Interviewer: What is the target?

Designer: Immunity protein 53 of a polymorphic toxin system, or possibly one domain of it.

Interviewer: The binder is an antibody Fv, numbered sequentially along each chain.

The target sequence is MWTPISLTELKEWISRGESKLDDEPLNFWNLIKIAPQKWKEKEYGDEGGGFWVVAVFGNTVVFYNDIEDGFNTSPYTAYGQISEYASEQAELDWIVERLYNSLKRNAQL

The starting heavy and light chains are VH: QVQLVQSGAEVKKPGSSVKVSCKAFGGTLSVRVISWVRQAPGQGLEWMGRINITRDFKNYAQKFQGRVTLIADKSTNTAYMELSSLRSEDTAVYYCAGKIWTDYGFNSYIWGQGTMVTVSS VL: DIQMTQSPSSLSASVGDRVTITCRASQGINNYLAWYQQKPEKAPKSLIYAASNLESGVPSRFSGSGSGTDFTLTISSLQPEDFATYYCQQNKSLNLTFGGGTKVEIK

Modelled complex:
């Protein structure tokens, strides 16, 4: 049983990431972000009450991995269920920029 | 500028235990996740386990389950690794490696200097 | 656990040579792979994260590629300071694992 991040602390990490984004990635982030919600994650997340999901973009969520103290993405097929765990994580701005750059590349078809 | 500093070299007898400390010095970055890695002479790197200081989460490599104990002191940002029932094959350099938040926005590892533990009769 | 098989275990090369080191995971790890450099009697140093991204201060002659199960570290033109042992590490699973290492020696 691990100690989850508080919503107050999570919002501080989100704010830090937001402050590093240029206008276009920030606008993209503002379109995909949600009020943080606890989603289930079977391998490790459920032992601490789930992981906070902070954005939904297509079939992908952005979540906070409390046990590694960083953000990552996961696919999902059922709303409320994180499908993949990974130990690698990043600060939020890196995650947002990676997703935004992927969107730009696809739009240039 | 941030350094992880480990306790000094140790010589131990078989069957005893060793406790290695790892403390962050210098800089403003918080070290939250500490991994422990060992390297026997002439051998490769071997991951032993990790601990998240603030989340009180730890897990161990299967090989060391039951012999290794990882400890965190949240107030001093210091981690400890205790290995029990020492054998000669536990002779190695033991490293701590910390994940840090850096100006890069992506986690990176900083490594302690290593602690030589020699297990001999 | 996810096994990491690294090859070759050692190689000899001259300054200026192109060096290629491979790493294979026993199951898919997406791009969750790091590369480390270690010189004798020193702690390892991070080179590459997320398969292909250079750490700050790492010379551009180093590059990483791959995803899924097969990964490559390339040194485009070997320099004297590059003679070292190189390790891959997966960080997909909670139980991290290293490859066996590749010692790059002067010819």
């Amino acid at each position: 049983m691990w100690t989850p991040i508080s919503l107050t602390e999570l919002k501080e990490w989100i704010s830090r990431g937001e402050s590093k984004l240029d206008d276009e990635p920030l606008n993209f982030w503002n379109l995909i972000k949600i009020a943080p919600q606890k989603w289930k994650e079977k391998e490790y997340g459920d032992e601490g009450g789930g992981f906070w999901v902070v954005a939904v973009f297509g079939n992908t969520v952005v979540f906070y991995n409390d046990i590694e103290d960083g953000f990552n993405t996961s696919p999902y097929t059922a709303y409320g269920q994180i499908s993949e765990y990974a130990s690698e994580q990043a600060e939020l701005d890196w995650i947002v920029e990676r997703l935004y750059n992927s969107l730009k590349r696809n739009a240039q078809l | 500028q941030v350094q992880l500093v480990q306790s000094g070299a140790e010589v131990k007898k078989p069957g005893s235990s060793v406790k290695v400390s790892c403390k962050a010095f210098g800089g403003t970055l918080s070290v939250r996740v500490i991994s422990w890695v060992r390297q026997a002479p002439g051998q490769g790197l071997e991951w032993m386990g990790r601990i998240n200081i603030t989340r009180d989460f730890k897990n161990y490599a299967q090989k060391f389950q039951g012999r290794v104990t990882l400890i965190a002191d949240k107030s001093t940002n210091t981690a400890y690794m205790e290995l029990s029932s020492l054998r000669s094959e536990d002779t190695a350099v033991y490293y701590c490696a910390g994940k840090i938040w850096t100006d890069y926005g992506f986690n990176s590892y900083i490594w302690g200097q290593g602690t030589m533990v020699t297990v001999s009769s | 656990d996810i096994q990491m098989t690294q090859s070759p275990s050692s190689l000899s090369a001259s300054v200026g040579d192109r060096v290629t080191i491979t790493c294979r995971a026993s199951q898919g790890i997406n791009n969750y792979l790091a590369w480390y450099q270690q010189k004798p009697e020193k702690a390892p140093k991070s080179l590459i994260y997320a398969a292909s991204n250079l750490e700050s201060g790492v010379p551009s002659r180093f590059s990483g590629s791959g995803s899924g199960t097969d990964f490559t570290l390339t040194i485009s033109s070997l320099q004297p300071e590059d003679f070292a042992t190189y390790y891959c590490q997966q960080n997909k699973s909670l139980n991290l694992t290293f490859g066996g290492g590749t010692k790059v020696e002067i010819k």

Where does it sit?

Designer: On an acidic, loop-rich surface that includes target E9, D66 to D69 and E84 to E91. Everything said here about structures and binding is computed, not measured.

Interviewer: The first design combines heavy T54->Y and G105->P. T54 grazes target T3 and D69, while G105 shares a backbone hydrogen bond with target E91.

Designer: Computed binding holds about level, so neither is kept. Y54 stays peripheral, and P105 only brushes target W94. The E91 bond disappears, suggesting it is dispensable here.

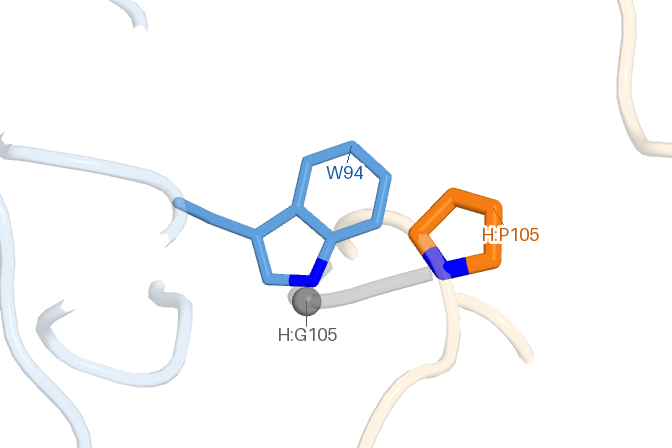
Heavy G105->P near target W94, with the old side chain gray, the new one orange and target residues blue. Throughout, dashed lines are the polar contacts of just the one model drawn; the text counts only contacts that most of the models share.

Interviewer: What about heavy N107->S with light N91->S? N107 rests against target Q89, and N91 makes backbone hydrogen bonds with target S87 and E88.

Designer: There is little change in computed binding, and the starting design stays. Both serines hydrogen-bond to target E88, and S91 keeps the backbone bonds. The added bonds may merely replace bonds to water.

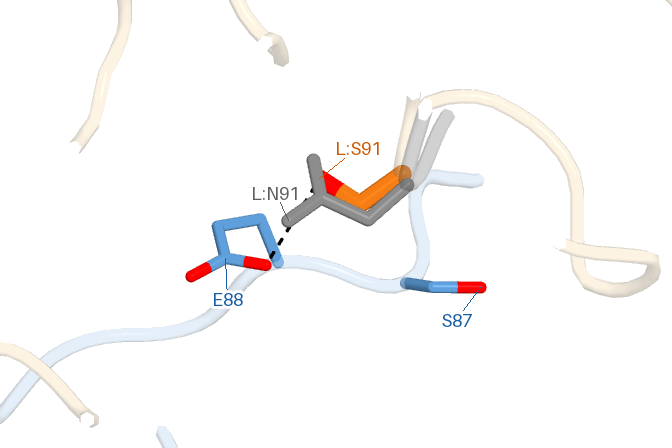
Light N91->S beside target S87 and E88.

Interviewer: In heavy CDR-H3, W101 lies against target W13 and D69, and F106 against target E88 and A90. What do W101->F and F106->Y do?

Designer: Computed binding goes up, making this the best design so far. F101 contacts target W13, A90 and E91. Y106 adds a hydrogen bond to target E88 and reaches W94. The smaller ring at 101 may fit better, and tyrosine's hydroxyl suits a carboxylate, but either substitution could be responsible.

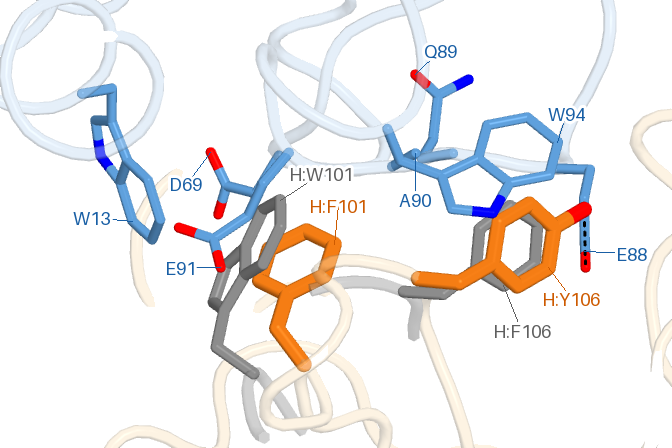
Heavy W101->F and F106->Y among target W13, D69, E88 to E91 and W94.

Interviewer: Next come heavy D56->F and light S93->D. D56 skims target T3, and the backbone of S93 bonds to target S87.

Designer: Both are carried forward, because computed binding goes up. D93 keeps that bond and adds one to target Y44, while F56 lightly touches target M1 and W2. The new bond could help, as could removing the negative charge at 56 near an acidic surface.

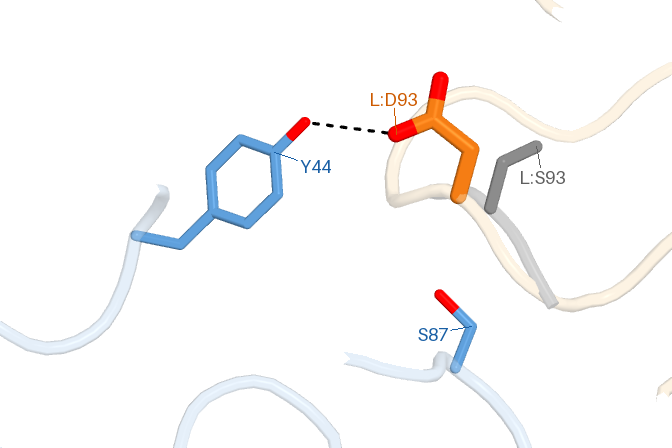
Light S93->D with target Y44 and S87.

Interviewer: And heavy F101->N with light Y49->Q? F101 now lies along target Q89 to E91, and Y49, in the framework, just reaches target W94.

Designer: Computed binding goes down from the best design so far, so both are dropped. N101 hydrogen-bonds to target E91 but loses Q89 and A90, and Q49 grazes target E88. Heavy Y106 also loses its E88 bond. A small polar group probably cannot replace the ring's broad contact.

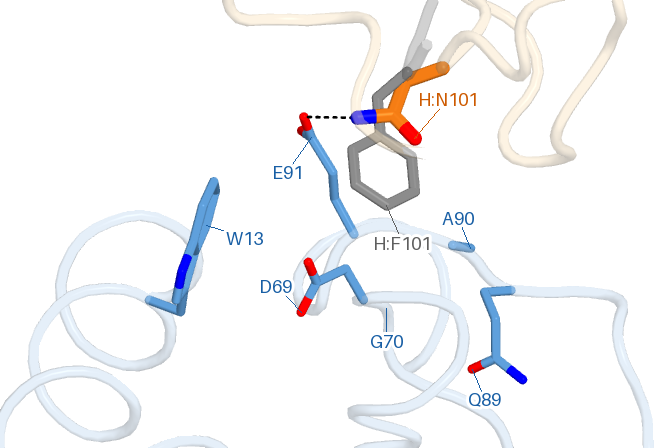
Heavy F101->N near target W13, D69, G70 and Q89 to E91.

Interviewer: Heavy R55 forms salt bridges with target E9 and D69, contacts I5 and D66, and bonds to T3 through the backbone. What if R55->N joins heavy G105->S, at the glycine bonded to target E91?

Designer: Computed binding goes down sharply, and the pair is discarded. N55 hydrogen-bonds to target D66, I67 and D69, but cannot form salt bridges. S105 has no stable contact. Since the E91 bond seemed dispensable earlier, the missing charge is the likelier cause.

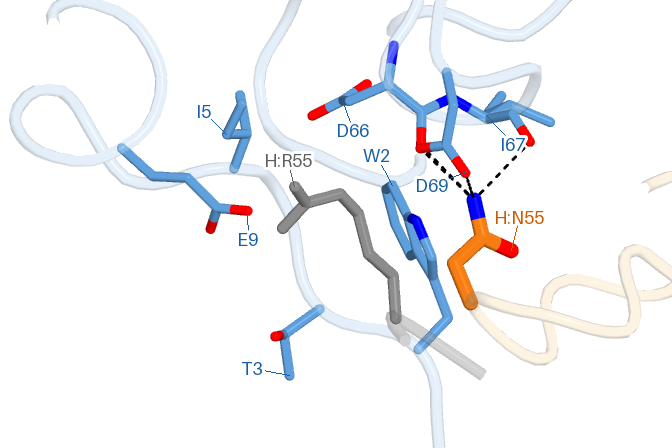
Heavy R55->N among target W2, T3, I5, E9, D66, I67 and D69.

Interviewer: Consider heavy F57->M and light L94->D. F57 sits against target W2 and I67, and L94 against target Y44 and Y85.

Designer: With these, computed binding goes down, so neither stays. M57 keeps the same partners. D94 hydrogen-bonds to target Y44 but leaves Y85, and light D93 loses its own Y44 bond. The two tyrosines may prefer a nonpolar neighbor.

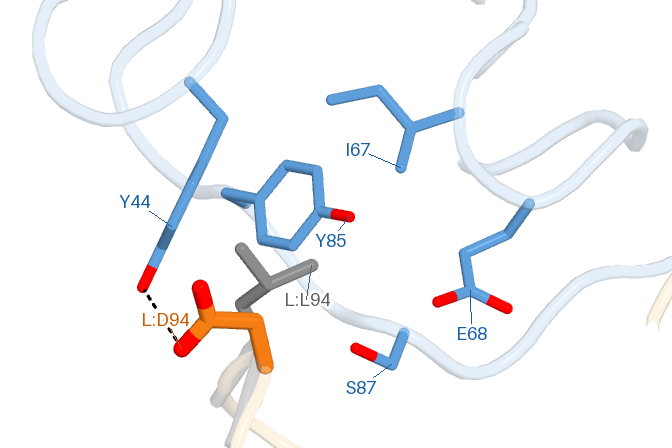
Light L94->D near target Y44, I67, E68, Y85 and S87.

Interviewer: How about heavy R55->Y and G105->D, again replacing the salt-bridging arginine and the glycine at target E91?

Designer: Down goes computed binding, by a wide margin, and both are set aside. Y55 keeps the backbone bond to target T3 and hydrogen-bonds to E9, but the salt bridges vanish. D105 finds no lasting partner. Trading a positive charge away while adding a negative one probably suits this surface poorly.

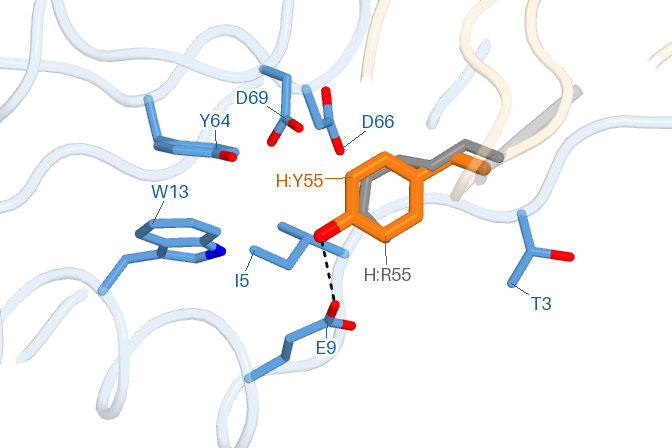
Heavy R55->Y with target T3, I5, E9, W13, Y64, D66 and D69.

Interviewer: Then there is heavy R55->D with N107->R. R55 pairs with target E9 and D69, while N107 now bonds to target E88 and the Q89 backbone.

Designer: Computed binding goes a long way down, and neither is retained. D55 contacts only target T3, plausibly repelled by the nearby acids. R107 reaches the backbone of target E68 and D69, but an arginine there evidently does not compensate.

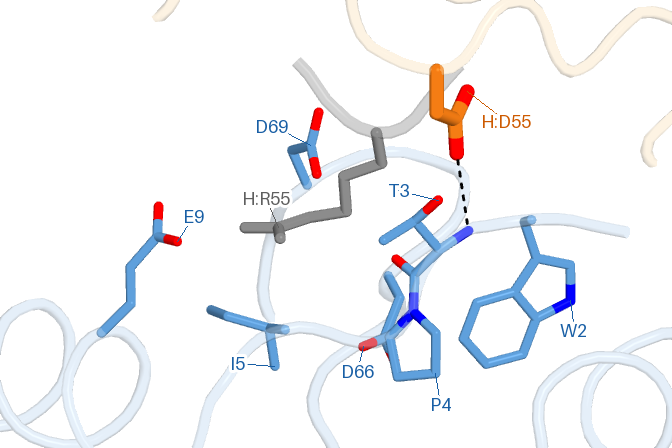
Heavy R55->D near target W2 to I5, E9, D66 and D69.

Interviewer: What of heavy V33->Y and Y106->H? V33 touches target E68, and Y106 bonds to target E88 while lying against A90 and W94.

Designer: The best design so far stands, as computed binding goes down steeply. Y33 still touches E68, but H106 hardly reaches any of the tyrosine's partners. Histidine may be too small to span them, though added bulk at 33 could also matter.

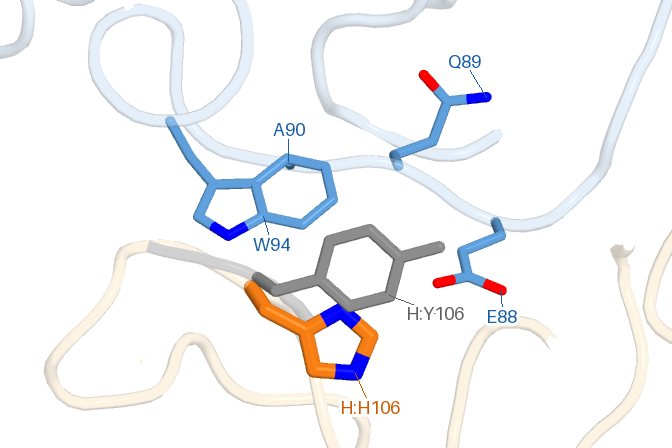
Heavy Y106->H beside target E88, Q89, A90 and W94.

Interviewer: Take heavy N107->D with light N95->Y. N107 bonds to target E88 and Q89, whereas N95 has no consistent contact.

Designer: Computed binding goes up, and this becomes the best design so far. D107 keeps the bonds to the Q89 backbone but gives up E88, and Y95 brushes target Y44. Heavy R32 trades its salt bridge with target D69 for a bond to the E68 backbone. These contacts do not clearly explain the gain.

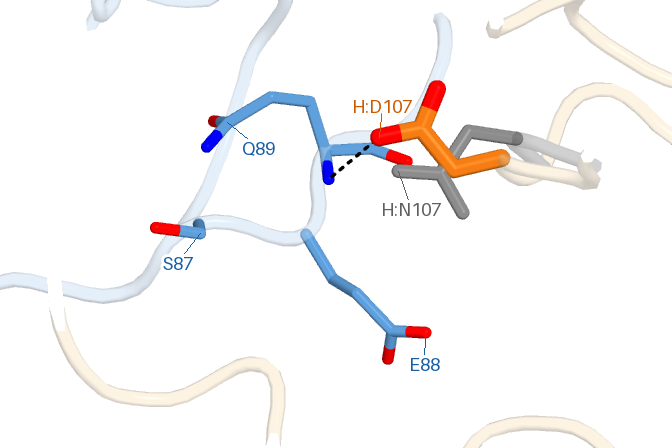
Heavy N107->D with target S87, E88 and Q89.

Interviewer: Suppose heavy D107->T accompanies light K92->Y. D107 holds target Q89, and K92 hydrogen-bonds to the backbone of target Y85.

Designer: That sends computed binding down, so D107 and K92 remain. T107 keeps the Q89 bonds with less packing. Y92 swaps the Y85 bond for contact with target E84 and a backbone bond to S87. Losing lysine's charge may cost something, as may heavy Y106 losing its bond to target E88.

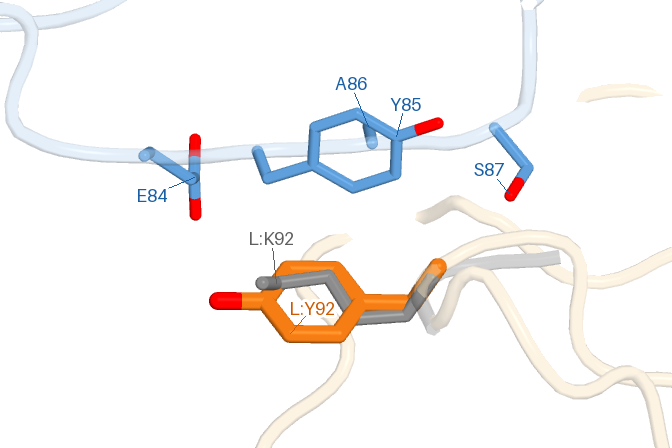
Light K92->Y beside target E84 to S87.

Interviewer: And heavy F57->I with light N91->L? F57 contacts target W2 and I67, and N91 bonds to target S87 and E88.

Designer: Computed binding is essentially unchanged, and neither is adopted. I57 keeps both partners, while L91 makes backbone bonds to S87 and E88. With serine also tolerated, light 91 seems to work mainly through its backbone.

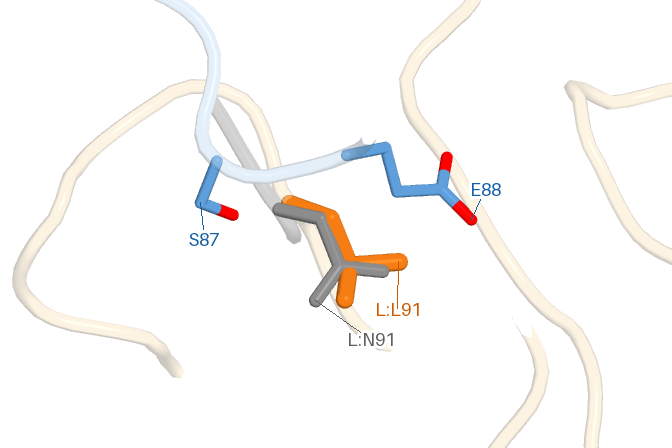
Light N91->L against target S87 and E88.

Interviewer: Heavy N52 hydrogen-bonds to target D69 and the I67 backbone, and light L94 lies against target Y44 and Y85. What follows from N52->F and L94->Q?

Designer: Computed binding goes down, and the originals stay. F52 touches target I67 and E68 but cannot make asparagine's bonds, which is one plausible cost. Q94 keeps both tyrosines and bonds to Y85, though it is less hydrophobic than leucine.

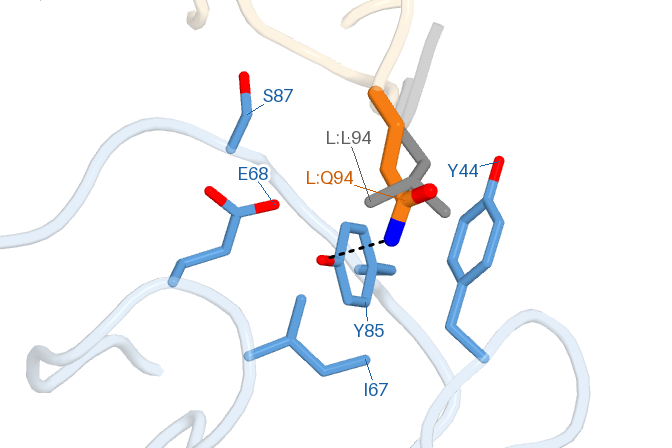
Light L94->Q near target Y44, I67, E68, Y85 and S87.

Interviewer: What happens with heavy R55->I and light A34->Y? R55 bridges target E9 and D69, and A34 makes no regular contact.

Designer: Computed binding goes down markedly, so both are left behind. I55 settles against target W2, T3, D66 and I67, and Y34 hydrogen-bonds to target E88. Those additions apparently cannot repay the lost salt bridges.

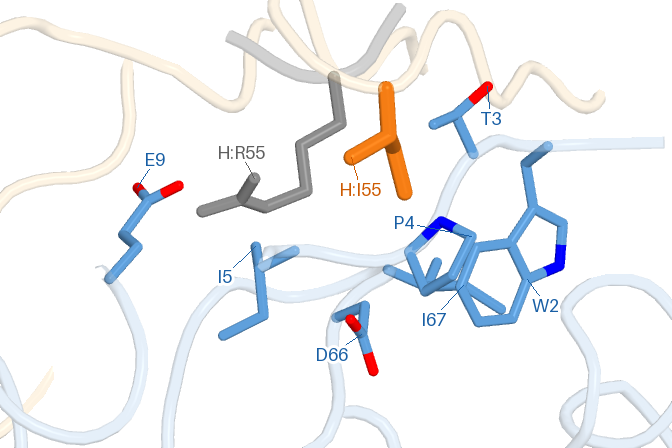
Heavy R55->I among target W2 to I5, E9, D66 and I67.

Interviewer: And if the same substitution, heavy R55->I, comes with light N30->K? N30 hydrogen-bonds to target E84.

Designer: Again computed binding goes far down, and nothing is kept. I55 makes the same contacts, K30 forms a salt bridge with E84, and heavy R32 bridges target E9 and D69. The shared substitution points to 55 as the problem, and charge pairs elsewhere seem unable to make up for it.

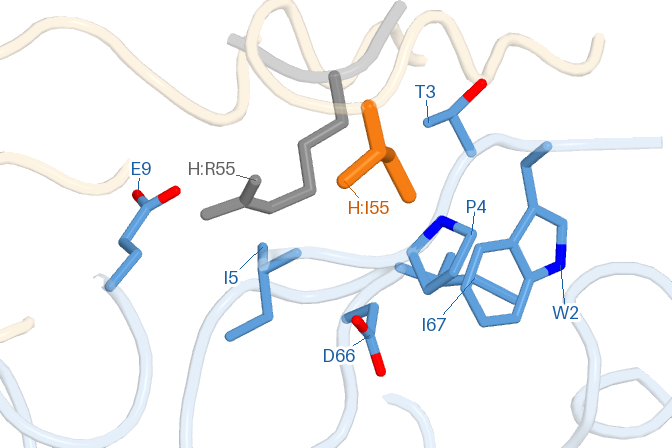
Heavy R55->I, in the design with light N30->K, near target W2 to I5, E9, D66 and I67.

Interviewer: How do heavy R55->Y and F57->W fare? R55 spans target E9 and D69, with F57 against target W2 and I67.

Designer: Computed binding goes down, though less drastically, and the pair is not taken up. Y55 makes only a hydrogen bond to E9, and W57 trades I67 for target T3. Missing salt bridges again fit the loss, but the contacts do not explain its smaller size.

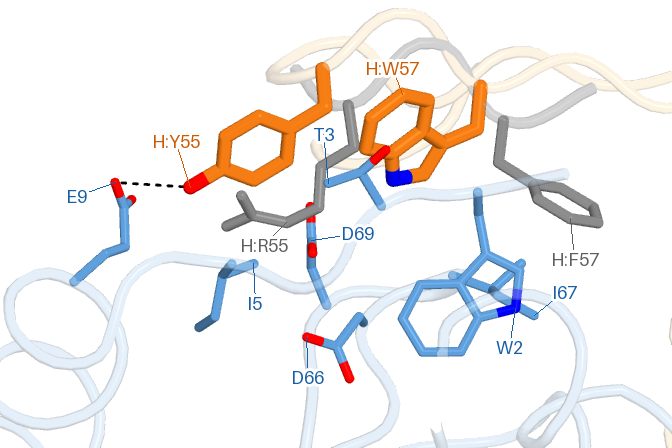
Heavy R55->Y and F57->W with target W2, T3, I5, E9, D66, I67 and D69.

Interviewer: What about heavy F101->P and Y106->L? F101 contacts target W13 and Q89 to E91. Y106 bonds to target E88 and touches A90 and W94.

Designer: Without the two rings, computed binding goes down heavily, and both substitutions are dropped. P101 retains only E91, while L106 keeps its neighbors but cannot hydrogen-bond to E88. Reduced packing and the missing hydroxyl probably contribute, and proline may also distort the loop.

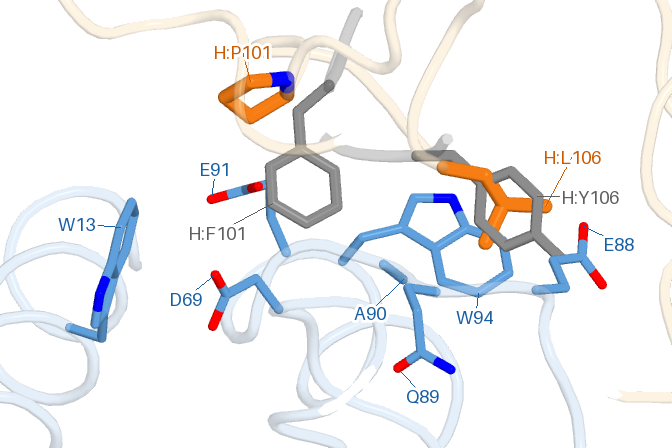
Heavy F101->P and Y106->L among target W13, D69, E88 to E91 and W94.

Interviewer: Which design is best overall?

Designer: The one carrying heavy D56->F, W101->F, F106->Y and N107->D with light S93->D and N95->Y. Its computed binding is far above the start, and its interface is confidently predicted.

Its sequences are VH: QVQLVQSGAEVKKPGSSVKVSCKAFGGTLSVRVISWVRQAPGQGLEWMGRINITRFFKNYAQKFQGRVTLIADKSTNTAYMELSSLRSEDTAVYYCAGKIFTDYGYDSYIWGQGTMVTVSS VL: DIQMTQSPSSLSASVGDRVTITCRASQGINNYLAWYQQKPEKAPKSLIYAASNLESGVPSRFSGSGSGTDFTLTISSLQPEDFATYYCQQNKDLYLTFGGGTKVEIK

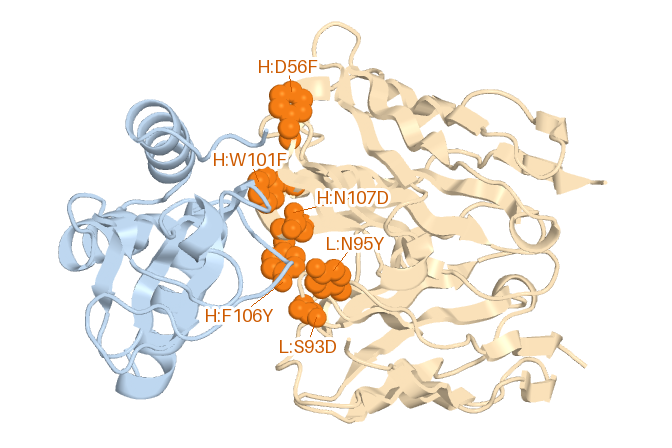
The final complex, with the target pale blue, the binder pale orange and side chains that differ from the start as orange spheres.

Interviewer: So what does this target want from a binder?

Designer: The predictions favor arginine at heavy 55, pairing with target E9 and D69. Every design replacing it loses computed binding, although each also carries a second substitution. Nearby, heavy R50 and K99 form salt bridges with target E68, and heavy N52 supplies hydrogen bonds.

They also favor aromatic rings against the target's E88 to E91 loop, with phenylalanine at heavy 101 and tyrosine at heavy 106. Aspartate at light 93 and leucine at light 94 suit the patch around target Y44 and Y85, and the best design has lysine at light 92 and aspartate at heavy 107. Light 91 is more permissive, and heavy 57 accepts isoleucine as well as phenylalanine.

The predictions argue against removing the charge at heavy 55, giving up the rings at heavy 101 and 106, or making light 94 polar. Extra hydrogen bonds elsewhere do not appear to offset those losses.